How does a binder grip a surface that is partly greasy and partly charged? The target, a NifU N-terminal domain-containing protein of the NIF FeS cluster assembly system from Campylobacterota, poses this problem with strands that expose aliphatic and aromatic side chains between loops rich in glutamate. The binder is a nanobody of 113 residues. All structures and binding outcomes here are computed predictions, not measurements.

The target sequence is: MENTLNQEIIEHLMHPKNYGPLENPTGVGVGHSEESGEFVIFYLSCEAETLNGVGYATNGCHDTVVLGSMFTEMIKGETLSYAAAAAEKLREKVAQGPAKQQACAQMVLTAFEAAQINQRHRHEGSDEELHAIEIDMKCEVEG

The starting nanobody is: QVQLVESGGGLVQPGRSLRLSCAASGYTFIIIWMAWYRQAPGKQRELVASILGSSIIRYADSVKGRFTISRDNGKNTVYLQMNSLKPEDTAVYYCNVDGSPYWGQGTQVTVSS

In silico complex, binder last:
Amino acid sequence: MENTLNQEIIEHLMHPKNYGPLENPTGVGVGHSEESGEFVIFYLSCEAETLNGVGYATNGCHDTVVLGSMFTEMIKGETLSYAAAAAEKLREKVAQGPAKQQACAQMVLTAFEAAQINQRHRHEGSDEELHAIEIDMKCEVEG
Amino acid sequence: QVQLVESGGGLVQPGRSLRLSCAASGYTFIIIWMAWYRQAPGKQRELVASILGSSIIRYADSVKGRFTISRDNGKNTVYLQMNSLKPEDTAVYYCNVDGSPYWGQGTQVTVSS
């Protein structure tokens, strides 16, 4: 019987991976909540369909820091297609957990979606520096 | 590594105004989020105001209508205009960028008669 998940979470909490901005991102996205004032910034650097670099920043709680660390570590160096599958897997894992963990994951994943939108807009000739998506984090959690 | 320098604090009477500035140097990245926090003796650091991008602004309830956050276009500088100052605004004021774990020395604001 092995408690590998708890040990993995502790490592990401103590030593968050990929925290901070990238030097020359190809896309920058923000997921934010007007209700809580929390945000996640997601930085990506893609060449073709490969994520050469990933970074994130947040003013959120420890769960958001951990989820950002875990997700960015899963997708760094991978294709965007792989990252989409990783995002769905993360949603499935938190869906059975507390509403707060679901909200934190949604913040991270929405920021990633926004970063990809910003990247597409830049490829289409836009000079926008970021794309932001507001998240409705109002929930009535029983419990 | 980012270096944050807060300035503009001082000793003022209640009802007066101060304008704080924060310059972020050694930072080559586009700053997405800038904020002012404050910390009174014996209390936790609290968010006072933040600006996300150029237009998504939040304030603590205790300062709404009295404080205004702004930033320079094209510069890594954030400002806090503090009007109608009250003794409970007395604190060391810190800025933060992008949720960085690095903090400056802060600037002292003291409001007393």

Numbering runs sequentially along each chain, without an antibody scheme, and residues belong to the binder unless assigned to the target. At the start, CDR1 lays Tyr27 and Phe29 against the target's Pro21 loop, and Ile32 and Trp33 against its strands. In CDR2, Leu52 covers target Val30 and His32, while Arg58 reaches the target's Glu34 loop. In CDR3, Asp98 meets target Ile41, and the Gly99 backbone hydrogen-bonds to target Tyr19.

For the p.Ile32Leu variant, predicted affinity falls relative to the starting design. Ile32 sits against target Ile41, Tyr43 and Leu130, a hydrophobic cluster. Leucine has the same volume but branches farther from the backbone. This variant cannot be placed reliably on the target, so its contacts offer no explanation.

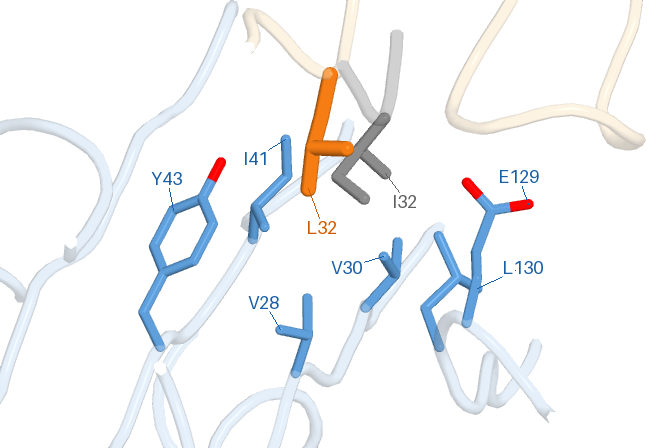
The p.Ile32Leu swap near target Ile41, Tyr43 and Leu130, with the old side chain gray, the new one orange and target residues blue. Throughout, dashed lines are the polar contacts of just the one model drawn; the discussion ignores those that don't recur across predictions.

In the modelled complex, p.Ile30Arg is a strongly affinity-enhancing change. This CDR1 isoleucine only grazes target Glu129, whereas arginine forms a salt bridge with it. A long, positive side chain probably makes use of a carboxylate to which a hydrocarbon offers little. Arg30 is carried forward.

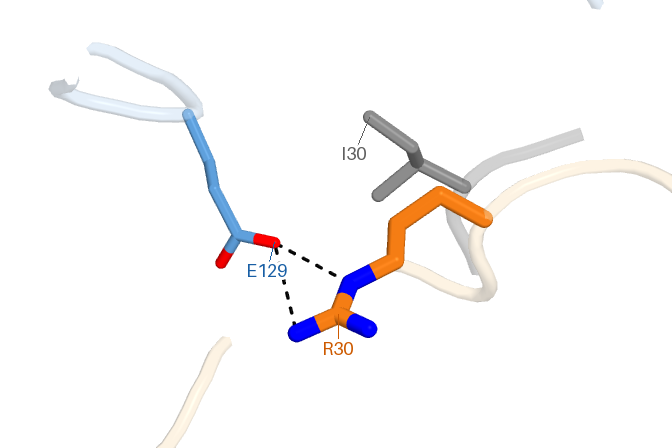
The p.Ile30Arg swap beside target Glu129.

With p.Phe29Leu, p.Ile56Arg and p.Arg58Tyr together, the predicted interaction is reinforced. Leu29 keeps target Pro21 and Glu23 but releases target Leu22. In CDR2, Ile56 rests on target His32, while Arg56 merely brushes target His32 and Ala132. Tyr58 gives up arginine's hydrogen bond to the target's Glu34 backbone and extends its packing from target Gly37 to Glu35 and Ser36 as well.

Elsewhere, Ile32 picks up contact with target Tyr43, Trp33 with target Asn59, and framework Leu47 with target Gly37. This comparison cannot credit any single swap, and all three enter the best design so far.

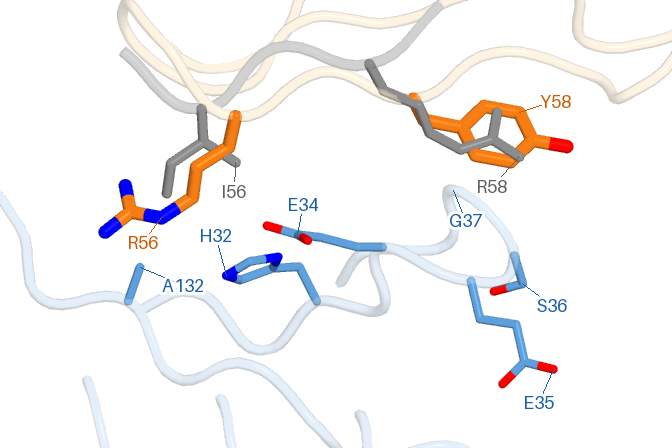
The p.Arg58Tyr and p.Ile56Arg swaps near target His32, Glu34 to Gly37, and Ala132.

For p.Tyr58Leu, computed affinity falls sharply against the best design so far. Tyrosine lies along target Glu35, Ser36 and Gly37, but leucine just skims target Glu34, and Leu47 loses target Gly37. A stretch containing serine and glycine leaves backbone exposed, which a flat ring may cover better than a branched chain.

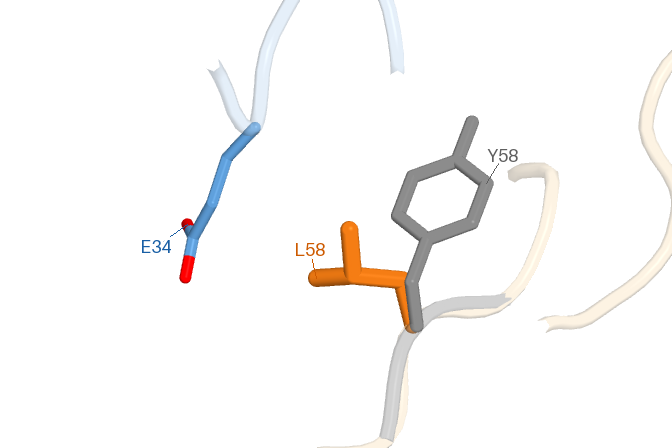
The p.Tyr58Leu swap near target Glu34, with the old binder laid onto the new pose.

The p.Tyr58Asp variant is predicted to be strongly affinity-reducing. The same loop packing and Leu47 contact disappear, leaving a glancing touch on target Glu34. Aspartate is short, and its charge may also be unwelcome beside the loop's glutamates. Tyr58 stays.

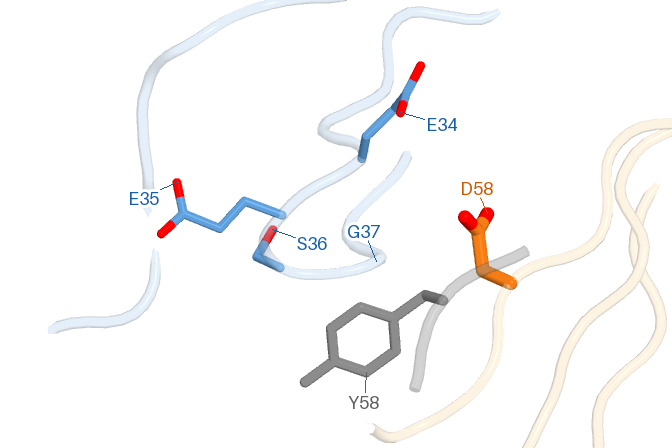
The p.Tyr58Asp swap beside target Glu34 to Gly37.

Due to p.Leu29Phe, p.Tyr58Lys and p.Gly99Leu, the modelled interaction is severely undermined. Phe29 keeps leucine's partners, and Lys58 trades the ring's packing for a salt bridge to target Glu34. Leu99 retains the backbone hydrogen bond while adding contacts with target Phe39, Ala57, Thr58 and Asn59.

Meanwhile, Ile32 exchanges target Tyr43 for target Val28, Asp98 hydrogen-bonds to target Tyr43, Trp33 loses target Asn59, and Leu47 loses target Gly37. New contacts do not guarantee a gain. Removing Tyr58 is a plausible cause, though the effects are entangled, and none of these swaps is kept.

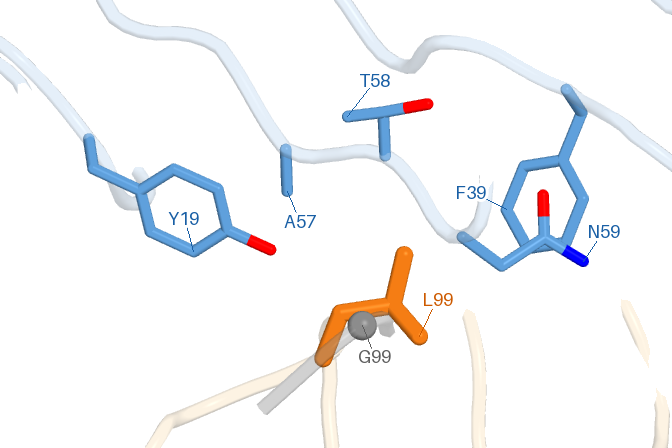
The p.Gly99Leu swap among target Tyr19, Phe39, Ala57, Thr58 and Asn59.

For p.Ile32Leu, now made on the best design so far, predicted affinity stays about level. Both isomers contact target Ile41, Tyr43 and Leu130. The swap that hurt the starting design is tolerated here, perhaps because the interface is better anchored elsewhere. Ile32 remains.

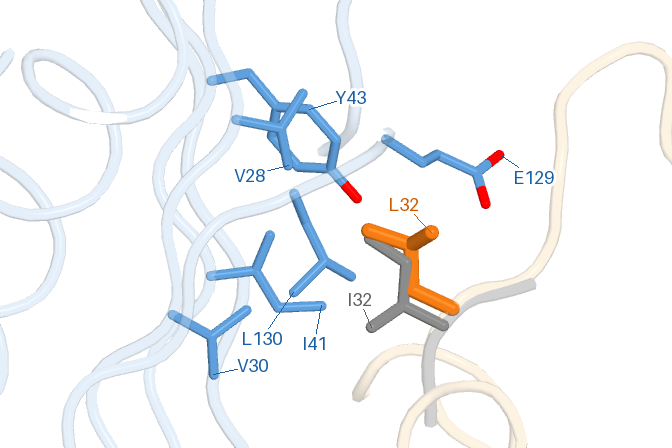
The p.Ile32Leu swap facing target Ile41, Tyr43 and Leu130.

In the computed complex, p.Trp33Phe is an affinity-enhancing change. Tryptophan contacts target Phe39 and Asn59, whereas phenylalanine meets target Val30, Phe39 and Ile41, and Leu52 gives up target Val30. The smaller, wholly nonpolar ring seems to settle better among these hydrophobic strand residues. Phe33 joins the best design so far.

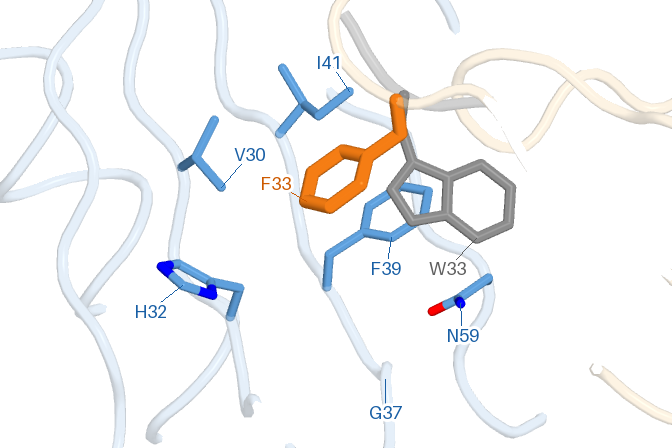
The p.Trp33Phe swap near target Val30, Phe39, Ile41 and Asn59.

Due to p.Leu52Val, the predicted interaction is undermined. Leucine leans on target His32, but valine, a carbon shorter, makes only faint contact with target Val30. Phe33 also loses target Val30 and Ile41, suggesting that position 52 helps seat that ring. Leu52 is retained.

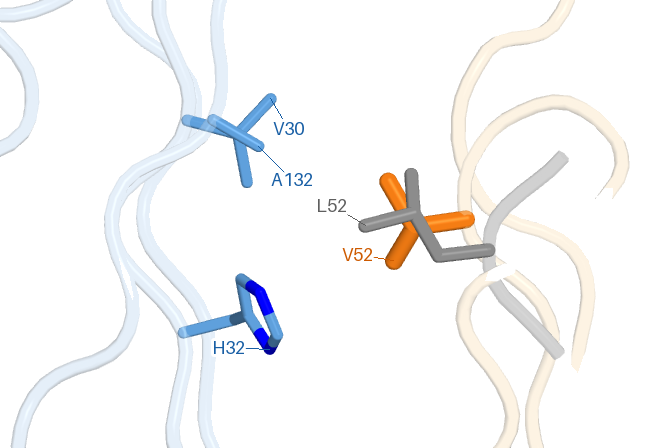
The p.Leu52Val swap near target Val30, His32 and Ala132.

For p.Leu52Thr, expected affinity falls steeply. The packing against target His32 goes, and no stable contact replaces it. Threonine resembles valine in shape but carries a hydroxyl in place of a methyl, so polarity probably compounds the short reach. The swap is discarded.

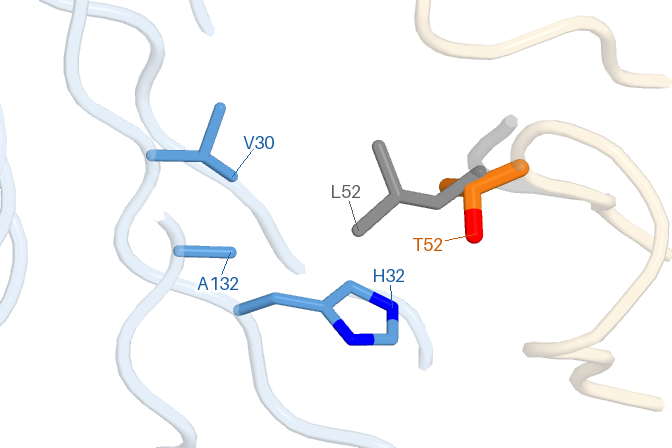
The p.Leu52Thr swap near target Val30, His32 and Ala132.

The p.Tyr58Asn variant is modelled as strongly affinity-reducing. Asparagine abandons the ring's loop contacts and hardly reaches target Glu34. Phe33 slips off target Val30 and Ile41, while Leu52 regains target Val30. Since asparagine is neutral, charge alone is unlikely to explain the aspartate result. Tyrosine is kept.

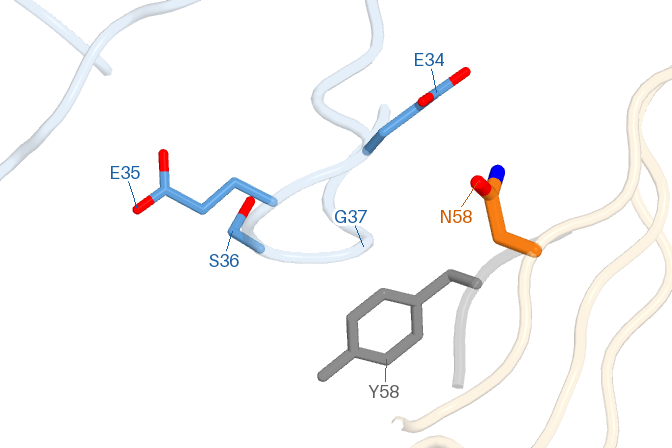
The p.Tyr58Asn swap beside target Glu34 to Gly37.

With p.Leu29Phe alone, the predicted interaction is essentially undisturbed. Both side chains cover target Pro21 and Glu23, and the ring adds target Leu22 to no evident benefit. Leu29 stays, though it probably contributed little to the gain when it was introduced.

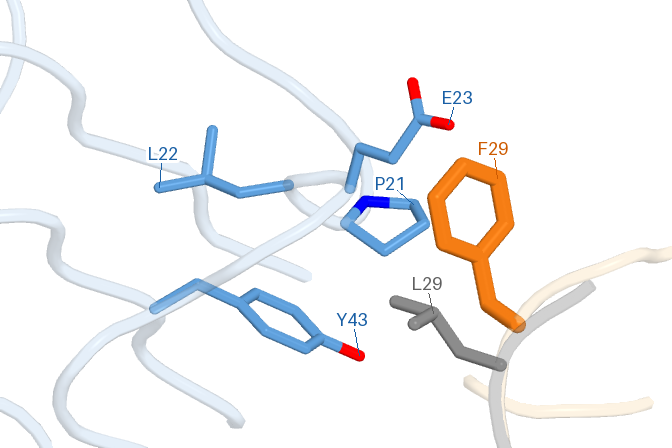
The p.Leu29Phe swap near target Pro21, Leu22, Glu23 and Tyr43.

For p.Tyr58Leu, repeated with Phe33 present, computed affinity again falls sharply. Leucine replaces the ring's broad contact with light touches on target Glu34 and Gly37. Phe33 and Leu52 change partners as they do with asparagine, so the disturbance appears to spread to the strands. The design is left unchanged.

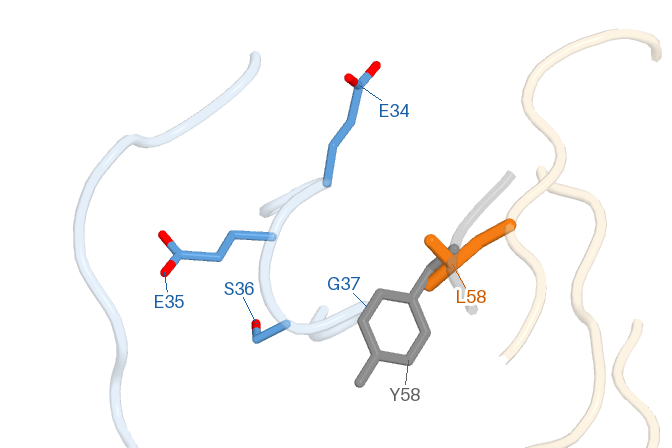
The p.Tyr58Leu swap beside target Glu34 to Gly37.

Restoring the starting residue through p.Tyr58Arg is predicted to be strongly affinity-reducing. Arginine lies against target Glu34 and hydrogen-bonds to its backbone, but the packing along target Glu35 to Gly37 is lost, and target Val30 passes from Phe33 to Leu52. This isolated reversal suggests that Tyr58, which stays, accounts for much of the earlier three-swap gain.

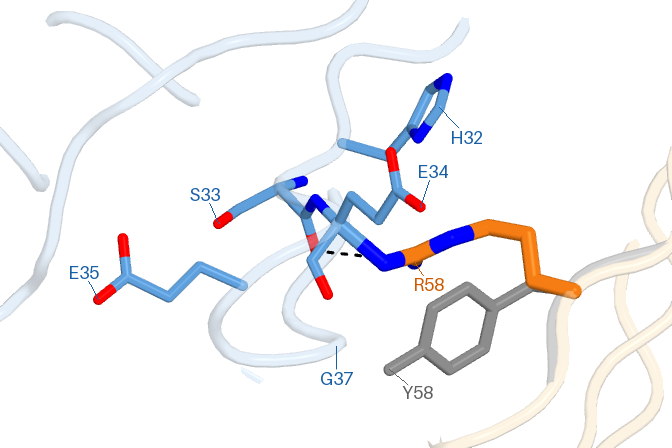
The p.Tyr58Arg swap near target His32 to Glu35 and Gly37, with the old binder laid onto the new pose.

Due to p.Leu29Phe, p.Tyr58Arg and p.Gly99Leu, the computed interaction is greatly undermined. Phe29 keeps target Pro21 and Glu23, and Leu99 holds its hydrogen bond while again reaching target Phe39 and Ala57 to Asn59. However, the binder shifts, and Arg58 scarcely meets target Glu34 and Gly37. Ile32 gains target Val28 and Leu52 target Val30, while Phe33 loses target Val30 and Ile41, and Leu47 target Gly37. The missing tyrosine could explain the drop, leaving the effect of Leu99 unknown. These swaps are set aside.

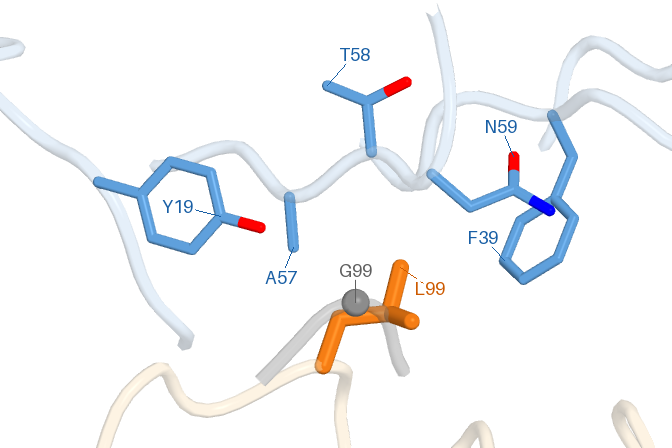
The p.Gly99Leu swap facing target Tyr19, Phe39 and Ala57 to Asn59.

The best design overall carries p.Phe29Leu, p.Ile30Arg, p.Trp33Phe, p.Ile56Arg and p.Arg58Tyr. Its interface is modelled with confidence, and it is predicted to bind far better than the start.

Its sequence is: QVQLVESGGGLVQPGRSLRLSCAASGYTLRIIFMAWYRQAPGKQRELVASILGSSRIYYADSVKGRFTISRDNGKNTVYLQMNSLKPEDTAVYYCNVDGSPYWGQGTQVTVSS

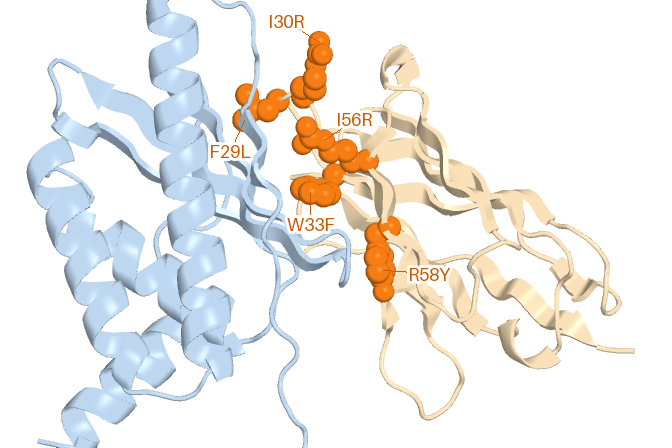
The whole final complex, with the target pale blue, the binder pale orange and side chains that differ from the start as orange spheres.

The predictions favor arginine at binder position 30 to pair with target Glu129, phenylalanine over tryptophan at 33 for the hydrophobic strands, leucine at 52 to reach target His32, and tyrosine at 58 to cover target Glu35 to Gly37. Around these, Leu47, Asp98 and the Gly99 backbone supply further contacts. Position 29 accepts leucine or phenylalanine, and isoleucine is the safer choice at 32. Arg56 rests on target His32 in the final model, but its own contribution is untested.

They disfavor short or polar side chains at 52 and every replacement tried for Tyr58, whether aliphatic, neutral polar, acidic or basic. A nearby glutamate does not always call for a positive charge: the models reward one at target Glu129, but prefer tyrosine's ring at the target's Glu34 loop.